# Fitting a minibinder to a DUF6974 domain

One valine, set in a strand of the target, has a proline, a tryptophan and a tyrosine from the binder gathered around it. The target is a DUF6974 domain-containing protein from Alphaproteobacteria, and the binder is a helical minibinder of 74 residues.

Target sequence: MTTLIVNYTELRFTSEVEMTRYLSQTEEIWNEKVMAMLLESGLQRKTVTQIWNQSDQFKLGIVWEYESLDAFKTCQRIIAEEILPHAQRFGMVAKSFRGVPVLDWRGESGGLRRSNAPDKGIEESMDAEALDQQPD

Starting binder: DFAEDVFKLPIFIRKKGTPEEKKAWKAFSTVYVFGDDLKNDDDVIKTAKDLGMSDEDTELALKAYSMAANKLYQ

Structure prediction before any mutation:
């Protein structure tokens, strides 16, 4: 499936204890019912990372991948209604950033691919063919 | 730094905030997480409208926005 919107959410916790408490409750907050609603509405992937390279800050990064702008808007309203009231009990601030993929490299396919590809594409196949023809 | 002012606001409000200020923070935190650049009151209002927030919740969000923008958390 093609991802059309990527959302980043940064959660900054007031303490490590607050971050640990949130992580211990994450499956209750993001329960199976809510996750099913999001997947049915066009969420493709959610990845939660613990940010490790900013000393004295306690942060999680959440990467959200959506199939369309409509999917993003629908899921955003679901999150606001079903998640945020529960998340507000933790000492944290959340901020989101969103964009469209313009370059997409995947290990399964190899090479670089552009969203809304320009007239000039990736020429890896020409290089491989040339290499095979003149080995030294 | 506005992001730092926003981060300090819930700490202050939890300790010293009025019930109305606690409601204002909840409304604003919803706007802040989803909003674009919040450079002025109109940006807050636009985001609140896009999220389907009531007029009452929008006014509460503007109150907390003003507190962060004017550093009223000390």
């Amino acid at each position: 499936m093609t991802t059309l919107i990527v959302n980043y959410t940064e959660l900054r916790f007031t303490s490590e204890v607050e971050m640990t408490r949130y992580l211990s409750q994450t499956e209750e907050i993001w329960n199976e019912k809510v996750m099913a609603m999001l997947l049915e509405s066009g969420l493709q992937r959610k990845t939660v990372t613990q940010i490790w390279n900013q000393s004295d800050q306690f942060k999680l990064g959440i990467v959200w991948e959506y199939e369309s702008l409509d999917a993003f808007k629908t899921c955003q309203r679901i999150i606001a209604e079903e998640i945020l009231p529960h998340a507000q009990r933790f000492g944290m601030v959340a901020k989101s950033f969103r964009g469209v993929p313009v370059l997409d490299w995947r290990g399964e396919s190899g090479g670089l691919r552009r969203s809304n590809a320009p007239d000039k594409g990736i020429e890896e196949s020409m290089d491989a063919e040339a290499l095979d023809q003149q080995p030294d | 730094d506005f992001a730092e002012d926003v981060f300090k606001l819930p700490i202050f409000i939890r300790k010293k905030g009025t019930p109305e200020e606690k409601k204002a923070w909840k409304a604003f935190s919803t706007v802040y997480v989803f909003g674009d650049d919040l450079k002025n009151d109109d940006d807050v209002i636009k985001t609140a409208k896009d999220l389907g927030m009531s007029d009452e919740d929008t006014e509460l969000a503007l109150k907390a926005y003003s507190m962060a923008a004017n550093k009223l958390y000390q």

That valine is target V93, and its partners are binder P10, W25 and Y32. In the binder's first helix, F7 lies against target R12, F13 and T14, while E4 forms a salt bridge with R12. The second helix meets both the target strand around K95 and the target helix carrying L84 and Q88. Just beyond it, binder D36 pairs with target R98.

All structures and binding outcomes here are computed, and none is measured. Each mutant is built on and compared with the best design so far, called the incumbent.

## Mutant 1: S29T, V33Y, F34H

Together, S29T, V33Y and F34H rank worse than the starting design. All sit in the second helix, where S29 grazes target Q88, V33 rests on A94 and K95, and F34 covers Q76, A80 and L84. Histidine offers that largely nonpolar patch a more polar ring, which may suit it less well. The mutant has no reliable modelled pose, however, and the blame cannot be assigned to any one mutation.

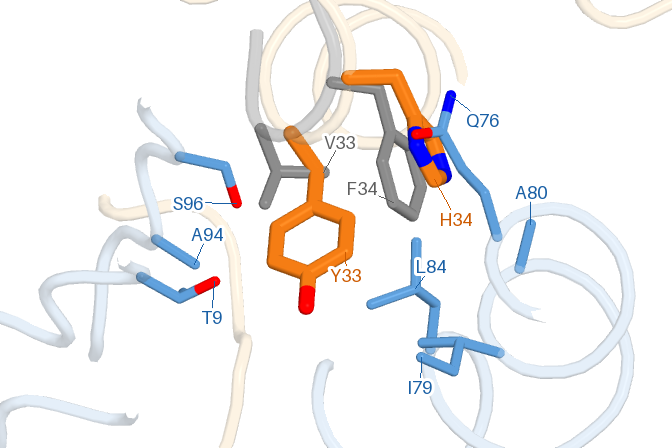
V33Y and F34H are overlaid on the earlier pose near target A80, L84, A94 and S96, with old side chains gray, new ones orange and target residues blue. Here and below, any dashes link polar atoms that lie close in one sampled model; the text follows the consensus of the predictions, so the two can differ.

## Mutant 2: F7M, F34V, G35Y

Combining F7M, F34V and G35Y gives a predicted loss. The binder gives up the ring that lies on target R12, F13 and T14, as well as the ring on Q76, A80 and L84. It also adds bulk at a loop glycine whose backbone hydrogen-bonds to target K95. Any of these could matter, and the new contacts are too uncertain to say which.

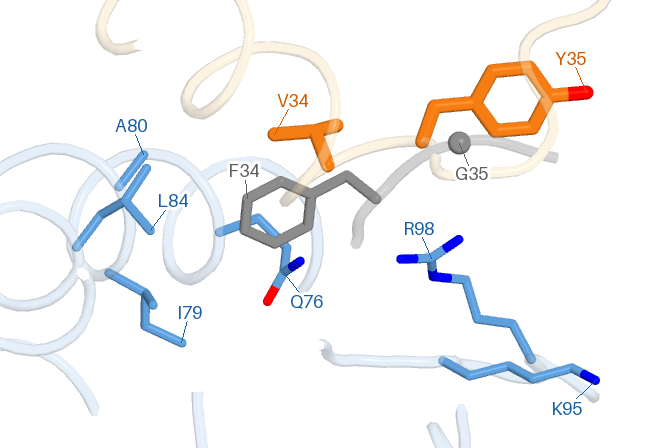
F34V and G35Y appear with target Q76, A80, L84, K95 and R98.

## Mutant 3: R14N, F34Y, D50N

With R14N, F34Y and D50N, predicted binding is weaker. In the incumbent, binder R14 only brushes target R89, F90 and G91, and D50 makes no lasting contact. F34Y is therefore the natural suspect, since a hydroxyl is costly to bury without a hydrogen-bond partner. This remains a guess, because the mutations come together and the mutant cannot be placed with confidence.

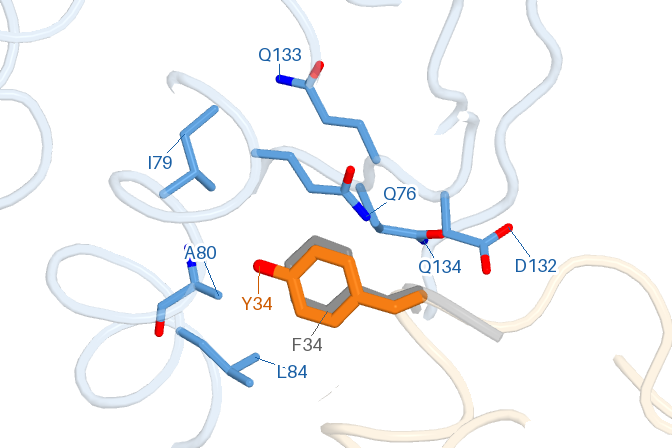
F34Y is shown with target Q76, I79, A80, L84 and D132 to Q134.

## Mutant 4: V6L

V6L alone ranks worse. Binder V6 sits in the first helix, in marginal contact with target V93. Leucine is also hydrophobic but longer and differently branched, so it might crowd its neighbours. With no dependable pose for the mutant, the contacts do not explain the loss.

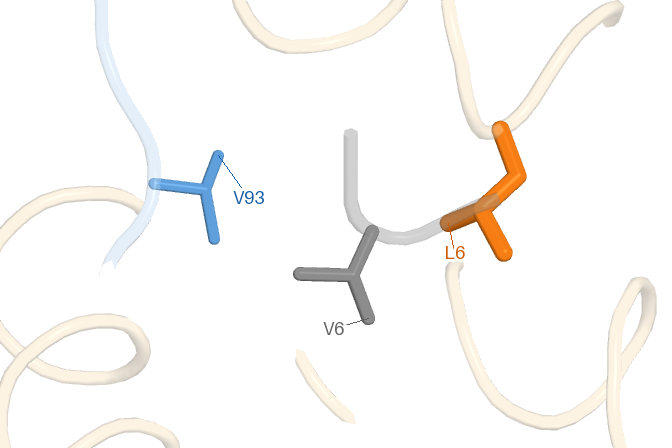
V6L is overlaid on the earlier pose beside target V93.

## Mutant 5: F7D

F7D brings a predicted loss. Phenylalanine spreads a broad, nonpolar face over target R12, F13 and T14, whereas aspartate is short, charged and prefers water. An acid near R12 could in principle form a salt bridge, but no convincing pose emerges. The likely lesson is that this position needs packing more than a complementary charge.

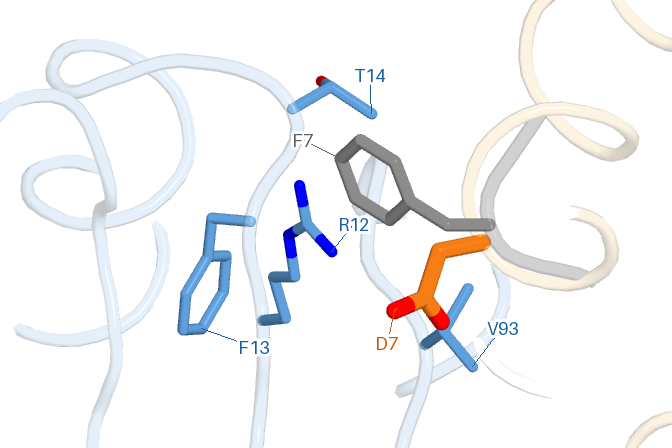
F7D is superimposed on the earlier pose with target R12, F13, T14 and V93.

## Mutant 6: G35Y

Predicted binding weakens with G35Y on its own. Binder G35 follows the second helix and hydrogen-bonds through its backbone to target K95. Glycine can take backbone angles that strain other residues, so tyrosine may distort the turn or simply lack room. The mutant's placement is too uncertain to distinguish these explanations.

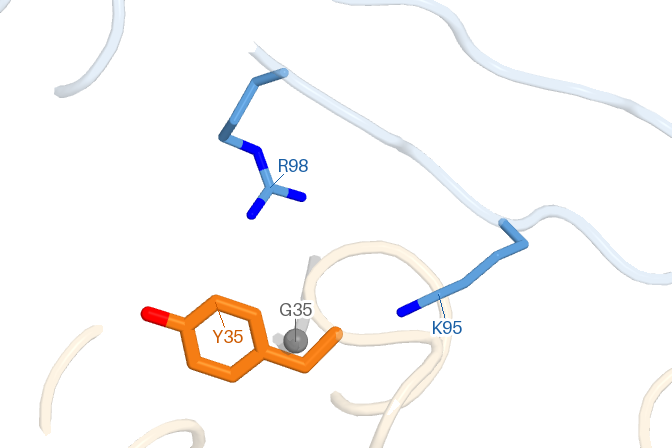
G35Y is laid onto the earlier pose near target K95 and R98.

## Mutant 7: P10H, F34T, K39D

The combination of P10H, F34T and K39D ranks far better and becomes the incumbent. Where P10 touches only target V93, H10 lies along G91, M92 and V93 and hydrogen-bonds to the M92 backbone. Replacing proline may also steady the first helix, whose R14 now settles against target G91.

T34 keeps the backbone hydrogen bond to target R98 but gives up the packing on Q76, A80 and L84. Binder Y32 and G35 lose their backbone bonds to target K95, and loop position 39 makes no steady contact before or after. H10 looks the likeliest source of the predicted gain, although this mutant does not isolate it. All three mutations carry forward.

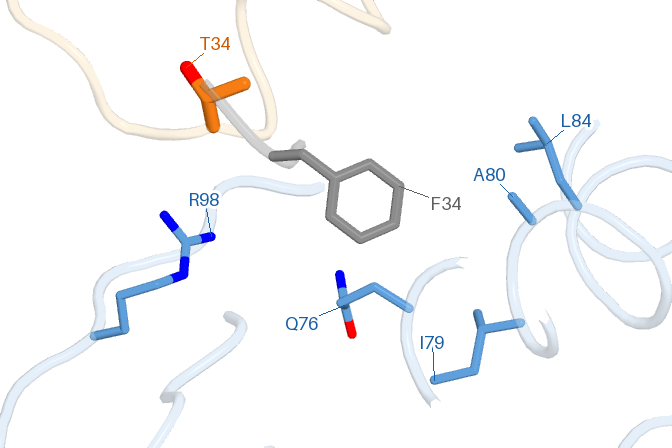
F34T is shown with target Q76, I79, A80, L84 and R98.

## Mutant 8: F7A

F7A produces a large predicted loss. In the incumbent, the F7 ring spans target R12, F13, T14 and V93, linking two stretches of the target chain. Alanine's methyl group cannot cover that surface, and the mutant has no trustworthy pose. Since alanine adds no charge and suits helices, the missing ring is the simplest explanation for both this result and F7D.

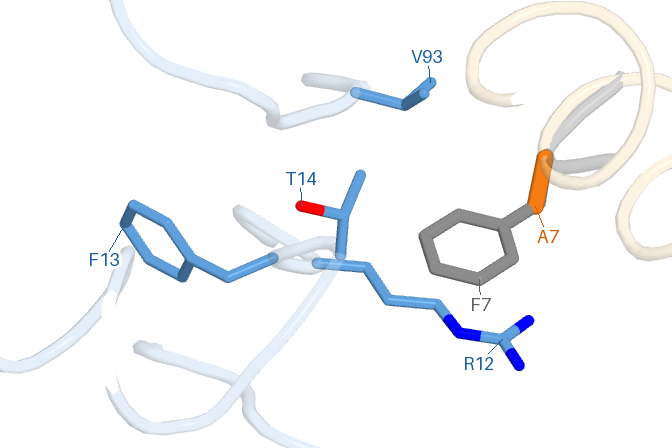
F7A is overlaid on the earlier pose among target R12, F13, T14 and V93.

## Mutant 9: Q74N

Q74N leaves the ranking essentially unchanged. The binder's C-terminal residue keeps its amide and loses one methylene, and neither version has a steady hold on the target. The incumbent keeps Q74.

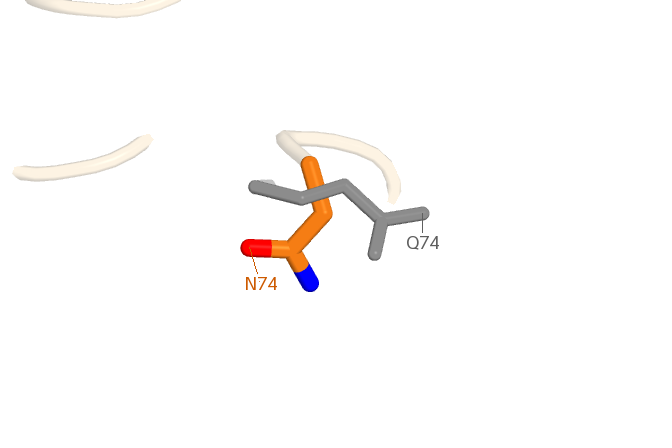
Q74N is shown with no target residue near enough to draw.

## Mutant 10: P19E

With P19E, predicted binding stays about level. The position lies early in the second helix, and neither proline nor glutamate engages the target consistently. Removing a proline evidently brings no automatic benefit, and the mutation is not retained.

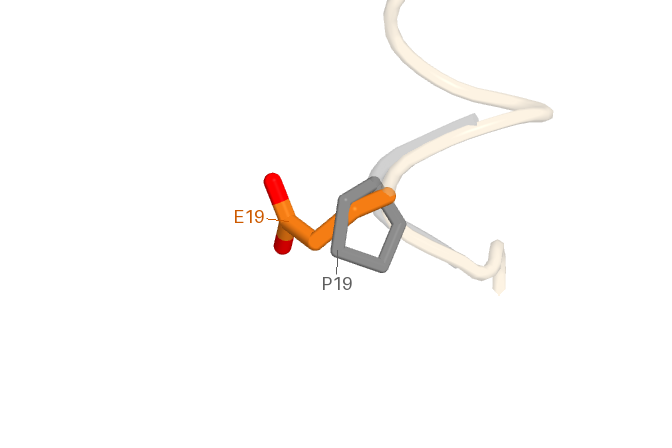
P19E appears with no target residue in drawing range.

## Mutant 11: T34F

T34F, which restores the original phenylalanine, gives a predicted gain and a new incumbent. The ring settles on target Q76 and A80, while the backbone bond to R98 persists. Binder Y32 and G35 recover their backbone bonds to target K95, and T30 gains a hydrogen bond to Q88, although I11 loses contact with T14.

This single change shows that phenylalanine outranks threonine here, probably because it reaches the target helix. It also suggests that F34T is a burden in mutant 7, masked by its companions. Only P10H and K39D now separate the incumbent from the start.

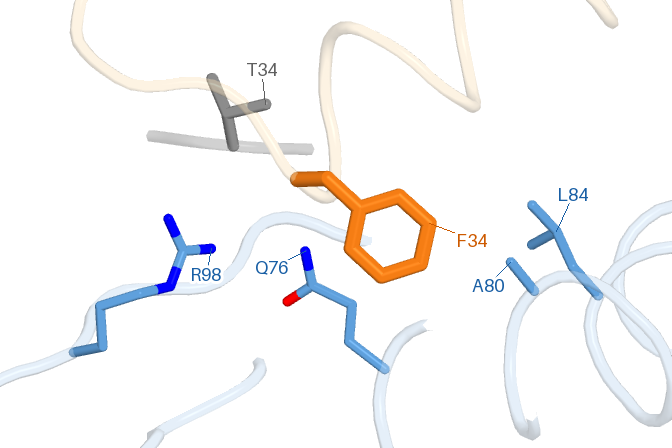
T34F is shown beside target Q76, A80, L84 and R98.

## Mutant 12: V6L, F7Y, W25Y

Predicted binding is far weaker with V6L, F7Y and W25Y. Each looks conservative, yet all three original residues touch target V93, V6 only lightly. A longer aliphatic chain, an added hydroxyl and a smaller ring may together spoil the fit around that valine. No reliable pose is available to check this, and only V6L has been tested alone, where it also ranks worse.

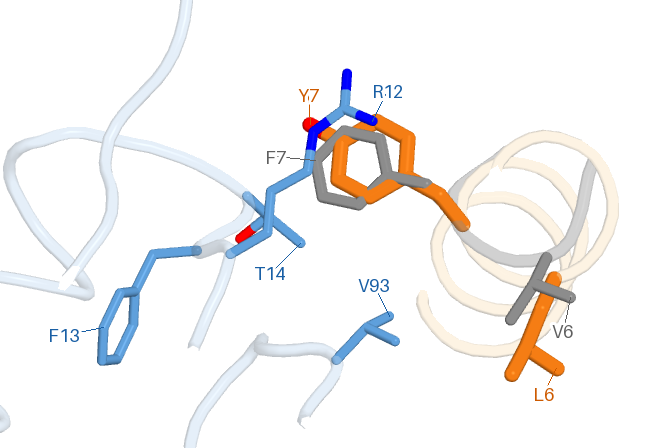
F7Y and V6L appear with target R12, F13, T14 and V93.

## Mutant 13: V33Q

V33Q ranks far worse. Glutamine preserves the backbone hydrogen bonds to target S96 and the contact with A94, but no longer rests on K95. Further away, binder H10 loses its contact with target G91, W25 leaves V93, and S29 loses a hydrogen bond to Q88, while I11 regains T14. A flexible, polar side chain may seat this end of the helix poorly, with effects that spread across the interface.

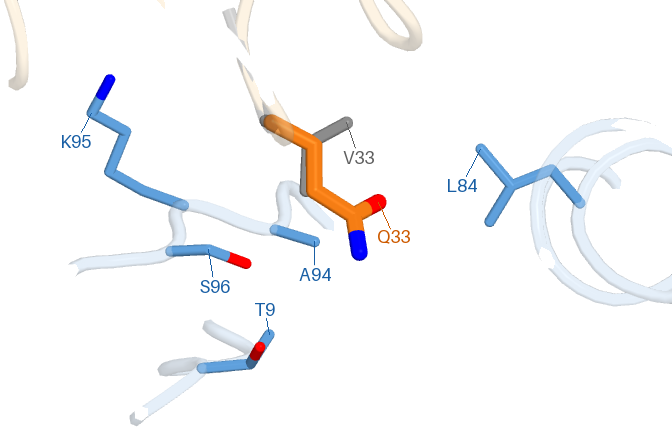
V33Q is shown among target T9, L84, A94, K95 and S96.

## Mutant 14: E21D, K26R, V33Y

E21D, K26R and V33Y together rank about even with the incumbent, which stays in place. Binder position 21 remains out of steady contact, and R26 meets target Q88 just as K26 does. Y33 keeps the packing on target A94 and K95, extends it to T9 and S96, and hydrogen-bonds to T9, but loses the backbone-to-backbone bond with S96.

Elsewhere, binder G35 gains a backbone bond to target R98, while R14 loses both a salt bridge with E18 and a like-charge approach to R21. These changes may roughly cancel. In this setting, at least, position 33 can hold an aromatic ring.

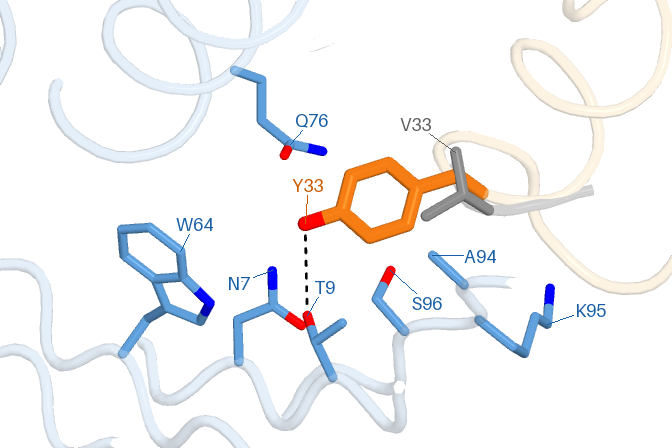
V33Y appears with target N7, T9, W64, Q76, A94, K95 and S96.

## Mutant 15: V33W

V33W makes predicted binding stronger and joins the incumbent. Tryptophan keeps the contact with target A94 and trades K95 for T9, L84 and A87, bridging the target's strands and helix. It retains the backbone hydrogen bonds to S96 and adds a side-chain bond to the same residue, although binder T30 loses its bond to Q88.

The indole seems to suit this spot because it combines a broad nonpolar surface with a hydrogen-bond donor. Glutamine lacks that surface, and the tyrosine mutant gives up the backbone pairing that tryptophan preserves.

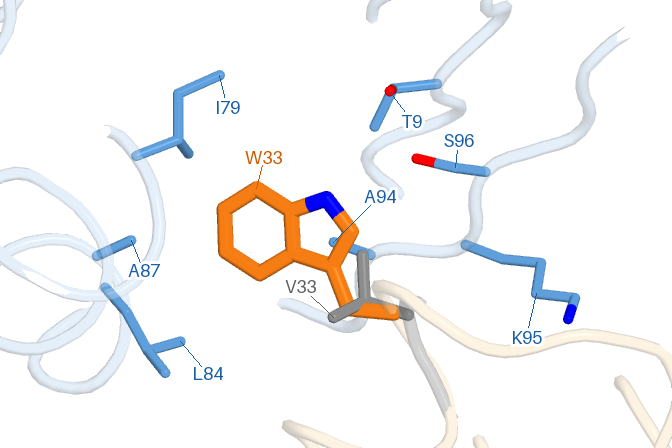
V33W is shown among target T9, I79, L84, A87, A94, K95 and S96.

## Mutant 16: K63L

K63L makes no appreciable difference to predicted binding. It swaps a charged side chain for a hydrophobic one in the binder's fourth helix, where neither makes lasting contact with the target. The leucine presumably has no target surface to bury, and K63 stays.

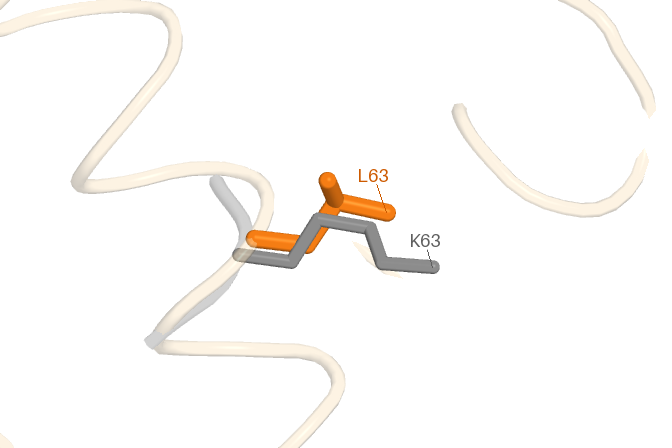
K63L is shown without target residues, as none is close enough to draw.

## Mutant 17: F7E, W33F, F34V

A large predicted loss follows from F7E, W33F and F34V. Glutamate puts a charge where F7 covers target R12, F13, T14 and V93. Phenylalanine at 33 lacks the indole's reach and its donor for target S96, and valine at 34 shrinks the side chain lying on Q76, I79, A80 and L84. The mutant has no credible pose and the effects cannot be separated, though the result agrees with earlier losses on replacing F7.

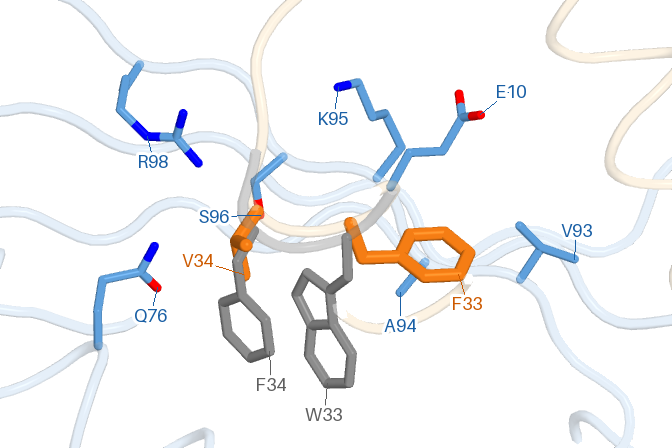
W33F and F34V are overlaid on the earlier pose near target E10, Q76, V93 to S96, and R98.

## The best design

Mutant 15 is the best design overall. It carries P10H, V33W and K39D, ranks far better than the start, and has a confidently predicted interface.

Final binder: DFAEDVFKLHIFIRKKGTPEEKKAWKAFSTVYWFGDDLDNDDDVIKTAKDLGMSDEDTELALKAYSMAANKLYQ

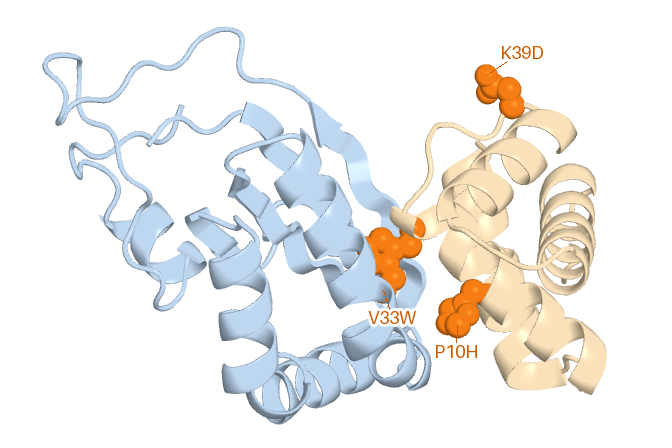
The final complex shows the target in pale blue and the binder in pale orange, with side chains that differ from the start as orange spheres.

## What this target wants from a binder

The predictions favor aromatic side chains at binder positions 7, 33 and 34, each supported by single mutations. Phenylalanine at 7 covers target R12, F13, T14 and V93. Tryptophan at 33 reaches T9, L84, A87 and A94 while hydrogen-bonding to S96. Phenylalanine at 34 lies along the target helix from Q76 to L84. Histidine at 10, which bonds to the target's M92 backbone, also appears favored, though its effect is never separated from K39D.

Around this core, the modelled interface uses binder W25 and Y32 to cover target V93, the acids E4 and D36 to pair with R12 and R98, and binder R14 to pair with E18. Binder K26 and S29 engage target Q88, and the backbone of glycine 35 meets K95 and R98.

The predictions argue against small or acidic residues at 7, glutamine at 33, threonine at 34, and extra bulk such as leucine at 6 or tyrosine at 35. The mutations at 19, 63 and 74, which lack steady target contacts, make little difference. What the predictions favor most is close aromatic packing that leaves the backbone hydrogen bonds intact.